The target is the GIN domain-containing protein annotated as a putative autotransporter adhesin head in Sphingomonadaceae, and the sequence here may be just one domain of it. The site is a face of neighbouring beta strands and their adjoining loops, where acidic side chains lie beside small polar and hydrophobic ones.

Target sequence: MRSLLIALSALPLIACNGDATVGSKSGTVIEAQGSGNARTYSARDFARIELRGADDIEVSTGGDFSVRAEGDAEILDKLEIRIDGDRLIVGRKDRSGWNWGSDDDGDVRILVSMPAIRSGTLAGSGDLTINRTQGDFDGELAGSGDMTVGILQGGRGAFSLAGSGTIAASGQIDRIDLSIAGSGNFDAPGLNAGAADINIAGSGDVRALVNGDASVSILGSGDVDLGANARCKVSKMGSGEVRCGNVS

Starting binder, a 124-residue nanobody: EVQLVESGGGLVQPGGSLRLSCAASGFISRIRLMGWFRQAPGQEREFVALILLPSGDTDYSDSAKGRFTISRDNAKNTVYLQMNSLKPEDTGVYFCAALVSRKGVDPSGPAFYWGQGTQVTVSS

Predicted structure:
């Protein structure tokens, strides 16, 4: 006799929608306003900037949200600016998958104002310039472009560089975490950090000032100079040089 | 290559003013920003002011805000630091810096350049 019960409650779970991973463009396109050699974009509530391609972005932090673009009208008509969550994505409409155009040079510059920036991502050959950060900052560079951060201030700076581009920075932060794959450089002789973890695969070079412990791993011929106050643990295979105050 | 030459330092009494200049030469068309740092004896270089190029947008350290003004002469690739209401704690060597896009200028060279510095002394 009996015992029936019930497992039940197996409710239909809402199926997890995998469409977000299919690789098409994500986020919502922001319509351009204006004509001639300028456009404006009603975008706000972003904390992350992503530049795709060869155009240039200049970011000014510490103010209200504003996004505008300047340049040749024909090139401006090709811009596509999207918001995806808290990420502003700047690219072009007709990305066909062949990108020969690091030299495609309409005079298109995107000027962004925002209260604070948490990350900058550059995929391509353009330039991304940021005046100042506050707190933790993530920088990703894939390609041959240049990322310039005037002043990193406080927190952790985490940087990933794949290719031949350059990240330049200055300021004062607690920690640098840096990975380089390729021949690109992290060129920051005005950056002071309390600690660092630096990994290089290739021939890229690193300059910074570390006033504390640093871990440096090099596979290849990249050089690292962390200044006279750095206490470095070094693991290298290849011809790279490491300059620190103490090396072990 | 970029060369930076500072001038305009000197001795001044508290409450006085100085104007520093930084002239950039060489491969200057790709300078993305310029700025001023200062170094007191025994201290690290600290940020004072910067100007984004070409927008002309400026930013300042807390100690400089309200007293110092950074500006640029469009024709001369020269950046100025007007320093007013100087205090003894403003004493130090003032360095100009330039951060440069490497593509199209010298892709093998540095992206960060310092000047040689100019001494500012504020004493009563």
């Amino acid at each position: 006799m009996r015992s029936l019960l019930i497992a039940l409650s197996a409710l239909p779970l809402i199926a997890c929608n995998g469409d977000a991973t299919v690789g098409s463009k994500s986020g919502t396109v922001i319509e351009a306003q204006g004509s001639g050699n300028a456009r404006t974009y009603s975008a706000r509530d972003f904390a992350r900037i992503e530049l795709r391609g060869a155009d240039d972005i200049e970011v000014s932090t510490g103010g209200d949200f504003s996004v505008r673009a300047e340049g040749d009208a024909e090139i401006l008509d090709k811009l596509e600016i999207r918001i995806d969550g808290d990420r502003l994505i700047v690219g072009r409409k007709d990305r066909s998958g062949w990108n020969w155009g690091s030299d495609d040079d309409g005079d298109v510059r995107i000027l962004v104002s925002m209260p604070a920036i948490r990350s900058g991502t550059l995929a391509g050959s353009g330039d991304l310039t940021i005046n100042r950060t506050q707190g933790d900052f993530d920088g990703e560079l894939a390609g041959s472009g240049d990322m310039t951060v005037g002043i990193l201030q406080g927190g952790r700076g985490a940087f990933s560089l794949a290719g031949s581009g350059t990240i330049a920075a200055s300021g004062q932060i607690d920690r640098i975490d840096l990975s380089i794959a390729g021949s690109g450089n992290f060129d920051a002789p005005g950056l002071n950090a309390g600690a660092a973890d630096i990994n290089i695969a290739g021939s890229g070079d690193v300059r910074a000032l570390v006033n504390g412990d640093a871990s440096v791993s090099i596979l290849g011929s990249g050089d690292v100079d962390l200044g006279a106050n750095a206490r470095c643990k070094v693991s290298k295979m290849g011809s790279g040089e490491v300059r620190c105050g103490n090396v072990s | 290559e970029v060369q930076l030459v500072e001038s305009g330092g000197g001795l001044v009494q508290p409450g006085g003013s100085l104007r520093l200049s930084c002239a950039a030469s060489g491969f200057i068309s790709r300078i993305r920003l310029m700025g001023w740092f200062r170094q007191a004896p025994g201290q690290e270089r600290e940020f004072v002011a910067l100007i984004l190029l070409p927008s002309g947008d400026t930013d300042y350290s807390d100690s400089a805000k309200g007293r110092f003004t950074i500006s640029r002469d469009n024709a001369k690739n020269t950046v100025y630091l007007q320093m007013n209401s100087l205090k003894p704690e403003d004493t130090g060597v003032y360095f100009c810096a330039a951060l440069v896009s490497r593509k199209g200028v010298d892709p093998s060279g540095p992206a960060f350049y310092w000047g040689q510095g100019t001494q500012v002394t504020v004493s009563s």

All structures and outcomes here come from comparing predicted complexes, and none is measured. Numbering is sequential along each chain, with no antibody scheme applied.

The first variant has phenylalanine in place of Ser101, a CDR3 residue that hydrogen bonds to target Asp127 and Asp146. It ranks far below the start, and the model cannot place it reliably on the target. A bulky ring probably suits the space between two carboxylates much less than a small hydroxyl does. Serine stays.

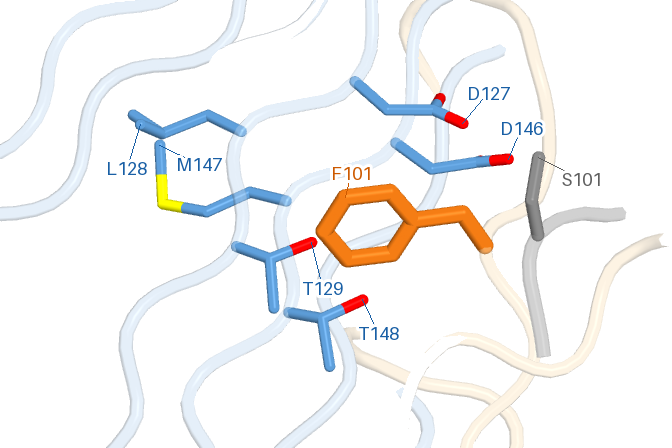
Phenylalanine in place of Ser101, overlaid on the earlier pose near target Asp127 and Asp146, with the old side chain gray, the new one orange and target residues blue. The close-ups each come from a single predicted structure, whose polar contacts are dashed; the text counts only contacts that most of the models share.

Next comes asparagine in place of Asp57 in CDR2, where the aspartate sits near the like charge of target Glu58. Predicted affinity is essentially unchanged, so the substitution is not kept. Asn57 hydrogen bonds to target Ser60, and binder Arg30 gains a salt bridge to target Asp127. The apparent repulsion may cost little to begin with.

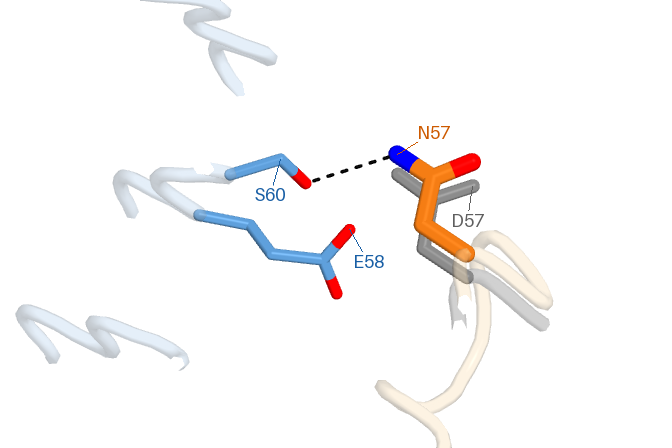
Asparagine in place of Asp57, beside target Glu58 and Ser60.

Also in CDR2, tyrosine in place of Asp59 changes a residue that hydrogen bonds to target Asn131 and forms a salt bridge with Arg132. This variant underperforms badly in silico and is dropped. No dependable complex emerges, but loss of the charge pair is a plausible cause, as is the added bulk.

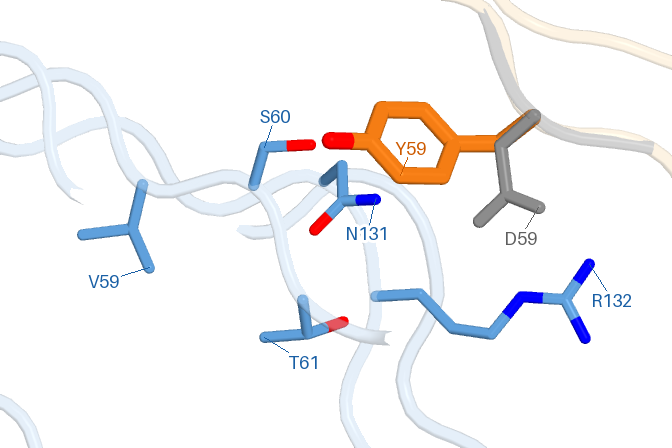
Tyrosine in place of Asp59, overlaid on the earlier pose near target Asn131 and Arg132.

Leucine in place of Phe112 alters a CDR3 residue that rests against target Ser170 and Pro189 while its backbone hydrogen bonds to Asp187. Predicted affinity falls sharply, and phenylalanine is retained. The binding geometry is uncertain. Since leucine is also hydrophobic, the ring's broad, flat shape may be what matters, as it often does against proline.

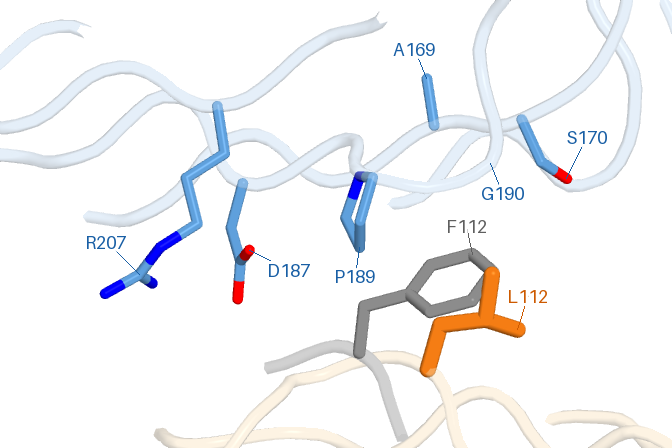
Leucine in place of Phe112, near target Ser170, Asp187 and Pro189.

Another variant combines asparagine in place of Ser101 with histidine in place of Phe112. The serine bonds to target Asp127 and Asp146, and the phenylalanine lies on Ser170 and Pro189. The result is a much poorer predicted binder with no trustworthy pose, and neither substitution is kept. Either could be responsible, since neither is tested alone.

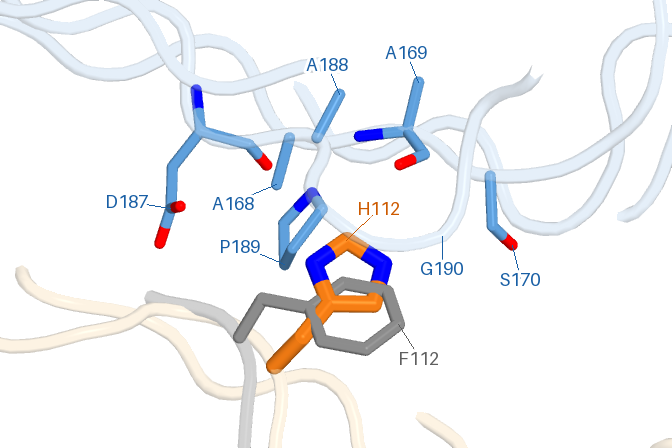
Histidine in place of Phe112, near target Ser170, Pro189 and Gly190.

Glutamine in place of Ala111 lengthens a CDR3 residue whose backbone hydrogen bonds to target Asp187. The variant ranks far lower, so alanine remains. The model settles on no clear arrangement, and the original contact does not explain the loss, because glutamine could make the same backbone bond.

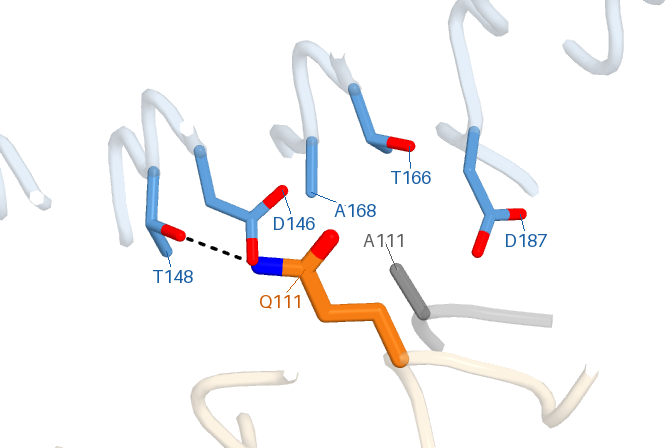
Glutamine in place of Ala111, near target Asp146, Thr166 and Asp187.

Back in CDR2, isoleucine goes in place of Pro54, which leans on target Arg109. This variant outperforms the start in silico and becomes the best design so far. Ile54 contacts target Glu58, Arg109 and Leu111, and the backbones of binder Ile54 and Ser55 both hydrogen bond to Glu58. Binder Asp57 now bonds to target Ser60 and is no longer close to the charge of Glu58. Proline lacks a backbone NH, so the gain plausibly comes from freeing a donor for the carboxylate while adding hydrophobic contact.

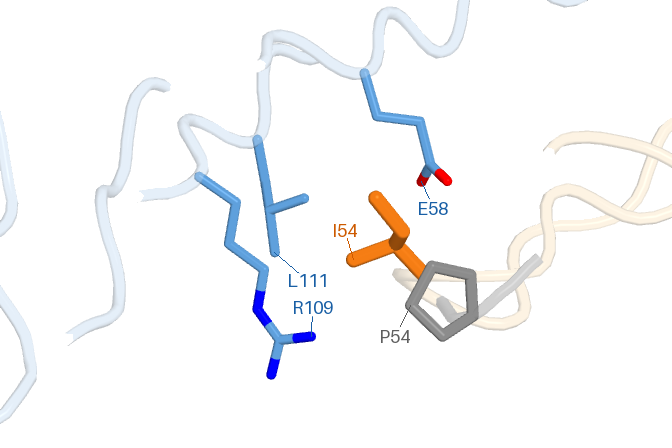
Isoleucine in place of Pro54, with target Glu58, Arg109 and Leu111.

On that background, tyrosine in place of Leu52 changes a CDR2 side chain nestled against target Glu58, Ser60 and Asn131. Predicted affinity drops steeply, and leucine stays. There is no reliable complex to inspect, though the space may be too tight for a long, rigid ring.

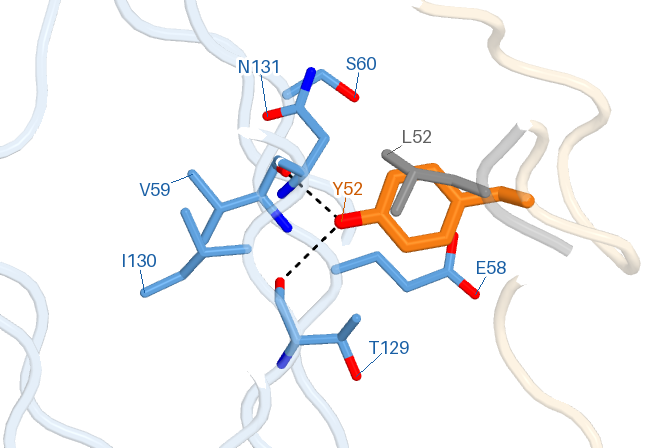
Tyrosine in place of Leu52, near target Glu58, Ser60 and Asn131.

The next variant carries isoleucine in place of Val100 and leucine in place of Phe112, both in CDR3. The valine only grazes target Asp146, whereas the phenylalanine now covers Ala169, Ser170 and Pro189 and bonds through its backbone to Asp187. The pair ranks far below the best design so far and is discarded.

Ile100 remains marginal, and Leu112 keeps only the contact with target Pro189. Binder Arg102 gains a salt bridge to target Asp187, but binder Arg32, Phe37 and Leu99 lose their respective contacts with target Asp56, Ser170 and Ala168. Leu112 is the likelier cause, given its earlier showing alone.

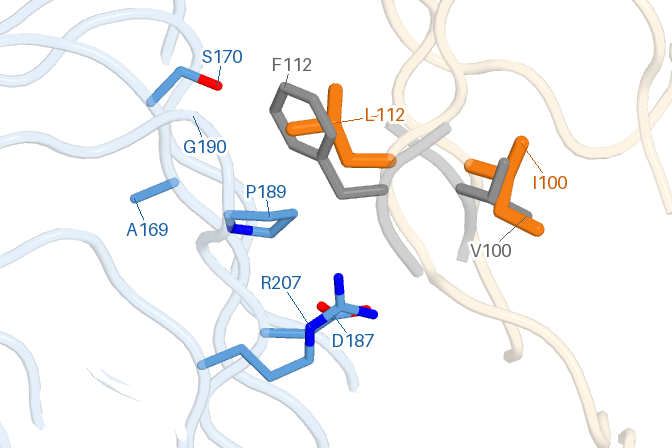
Leucine in place of Phe112 and isoleucine in place of Val100, with target Ser170, Asp187 and Pro189.

Histidine in place of Arg32 in CDR1 comes together with threonine in place of Pro107 in CDR3. The arginine forms salt bridges with target Asp56 and Asp127, while the proline hardly reaches Asn185. This is a far poorer predicted binder, without a convincing pose, and both originals remain. A shorter, mostly neutral histidine would struggle to bridge both aspartates, but losing proline could also loosen the loop, and the effects cannot be separated.

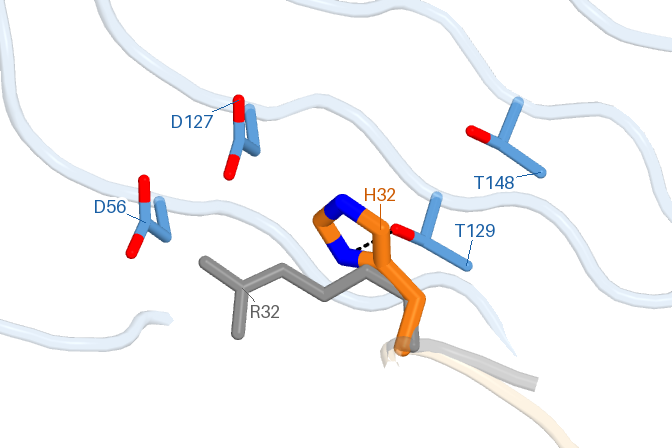
Histidine in place of Arg32, near target Asp56 and Asp127.

Phenylalanine in place of Lys103 changes a CDR3 residue that pairs with target Asp56 and Asp107, lies along Asp127 and hydrogen bonds to the backbone of Ala54. Its own backbone bonds to target Asp146. The variant underperforms heavily in silico, so lysine is kept. Its placement is unresolved, but an uncharged ring is presumably a poor match for this acidic patch.

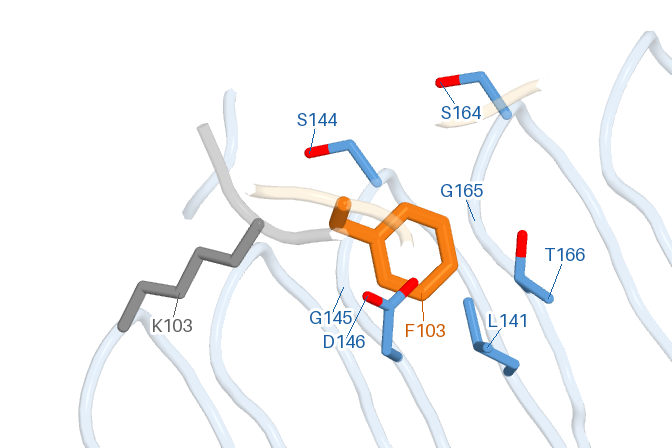
Phenylalanine in place of Lys103, overlaid on the earlier pose near target Ser144, Gly145 and Asp146.

Elsewhere in CDR3, phenylalanine goes in place of Leu99, which touches target Thr148 and Ala168. Predicted affinity rises, making this the best design so far. Phe99 keeps both contacts and adds target Gly150 and Ala169. Meanwhile, binder Leu33 shifts from target Gly150 to Thr129, and binder Phe112 gives up Ala169 and Ser170. These small target residues probably form a shallow surface that a ring covers better than leucine.

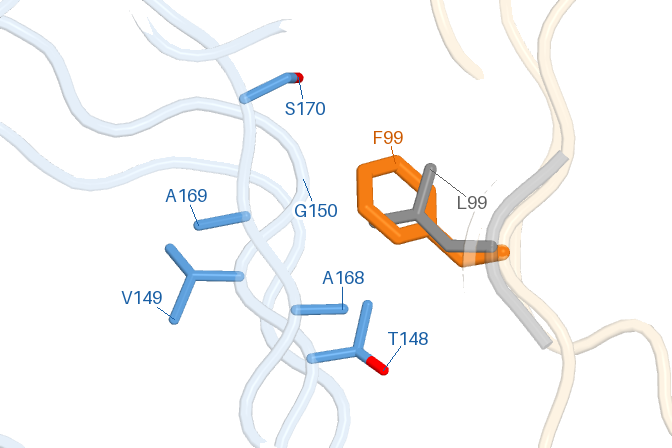
Phenylalanine in place of Leu99, with target Thr148, Gly150, Ala168 and Ala169.

Methionine in place of Leu53 in CDR2 is then paired with proline in place of Asp106 in CDR3. The leucine just brushes target Glu58, and the aspartate has no lasting contact with the target. The variant ranks higher, and both substitutions are carried forward. Met53 still only brushes Glu58 and Pro106 has no steady partner, so contacts do not explain the gain. Proline might stiffen the loop, or shedding a negative charge might help near an acidic surface, but neither substitution can be credited individually.

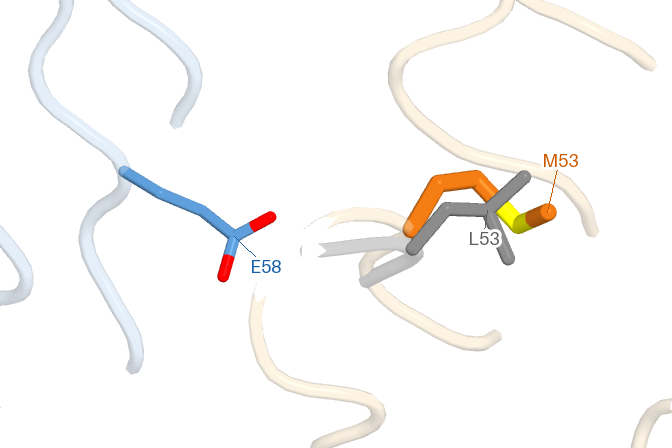
Methionine in place of Leu53, beside target Glu58.

Histidine in place of Ala111 revisits the CDR3 residue that touches target Asp187 and bonds to it through the backbone. It ranks about level with the best design so far and is not adopted. His111 keeps the backbone bond, hydrogen bonds to target Asp146 and touches Thr166, while binder Phe112 regains a backbone bond to Asp187. These additions bring no clear predicted benefit. They do suggest that size alone does not explain the glutamine result, although the background has changed since then.

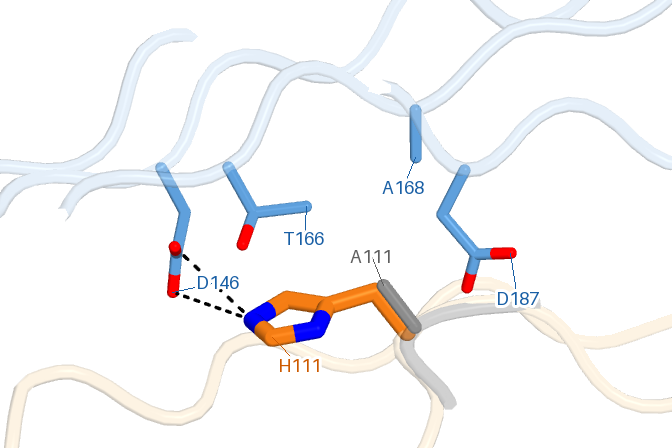
Histidine in place of Ala111, with target Asp146, Thr166 and Asp187.

Tryptophan in place of Phe99 enlarges the ring lying over target Thr148, Gly150, Ala168 and Ala169. Predicted affinity holds about steady, and phenylalanine stays. Trp99 retains Thr148 and Gly150, reaches Ser170 and hydrogen bonds to the Gly150 backbone, but it leaves both alanines. This looks like an even trade.

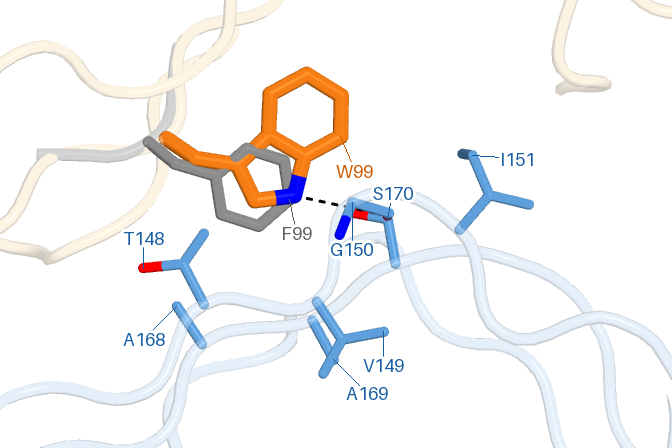
Tryptophan in place of Phe99, with target Thr148, Gly150 and Ser170.

In CDR2, alanine in place of Leu50 accompanies arginine in place of Ser55. The leucine rests on target Asn131, and the serine hydrogen bonds to Glu58 through both side chain and backbone. The variant is a much poorer predicted binder and is set aside.

Ala50 loses steady contact with the target. Arg55 keeps the backbone bond and adds hydrogen bonds to target Ser113 and the backbones of Glu58 and Val112. However, binder Ile54 loses its bond to target Glu58, binder Arg32 its salt bridge to Asp56, and binder Leu33 trades Thr129 for Asn131. Lost packing, a shifted loop or both may outweigh the new bonds.

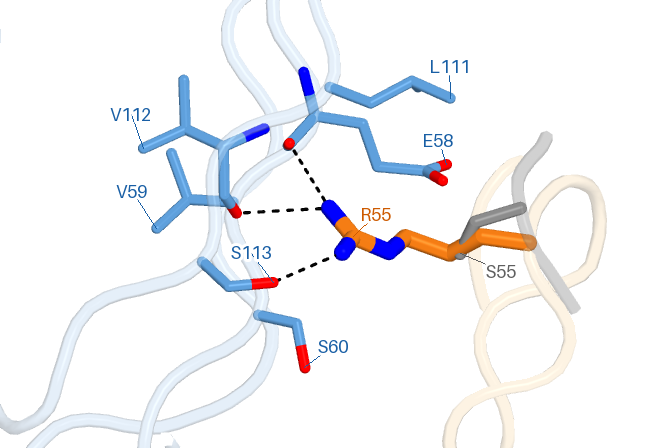
Arginine in place of Ser55, with target Glu58, Val112 and Ser113.

The best design overall has methionine in place of Leu53, isoleucine in place of Pro54, phenylalanine in place of Leu99 and proline in place of Asp106. It ranks far above the start, and its interface is predicted with confidence.

Final sequence: EVQLVESGGGLVQPGGSLRLSCAASGFISRIRLMGWFRQAPGQEREFVALILMISGDTDYSDSAKGRFTISRDNAKNTVYLQMNSLKPEDTGVYFCAAFVSRKGVPPSGPAFYWGQGTQVTVSS

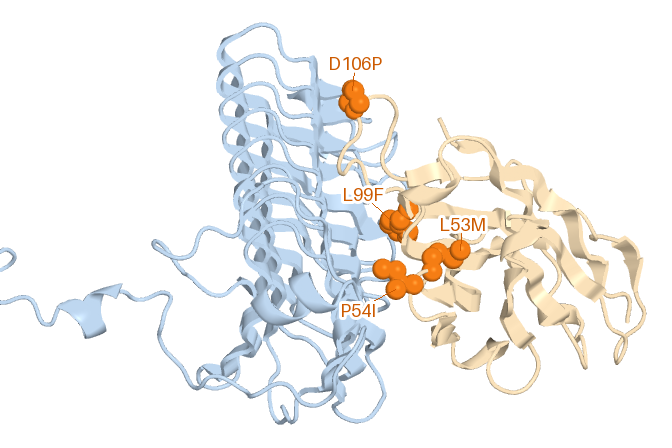
The whole final complex, with the target pale blue, the binder pale orange and the side chains that differ from the start as orange spheres.

For this target, the predictions favor a binder that meets the acidic patch of Asp56, Asp107, Asp127 and Asp146 with positive charges at binder positions 32 and 103 and a small hydroxyl at 101, though the evidence for Arg32 comes from a paired substitution. They also favor binder Asp59 opposite target Arg132. On the less polar surface, they prefer aromatic rings: phenylalanine or tryptophan at binder position 99 over target Thr148 and Gly150, and phenylalanine at 112 against target Pro189. In CDR2, they favor leucine at 52 and a hydrophobic residue with a free backbone NH, such as isoleucine, at 54. Binder Leu50 and Ser55 are best left together, and Met53 and Pro106 are supported only as a pair.

The predictions argue against aromatic replacements at binder positions 52, 59, 101 and 103, leucine at 112 and glutamine at 111. They also give little reason to chase extra hydrogen bonds for their own sake, since those gained by Asn57, His111 and Trp99 leave predicted affinity about where it was.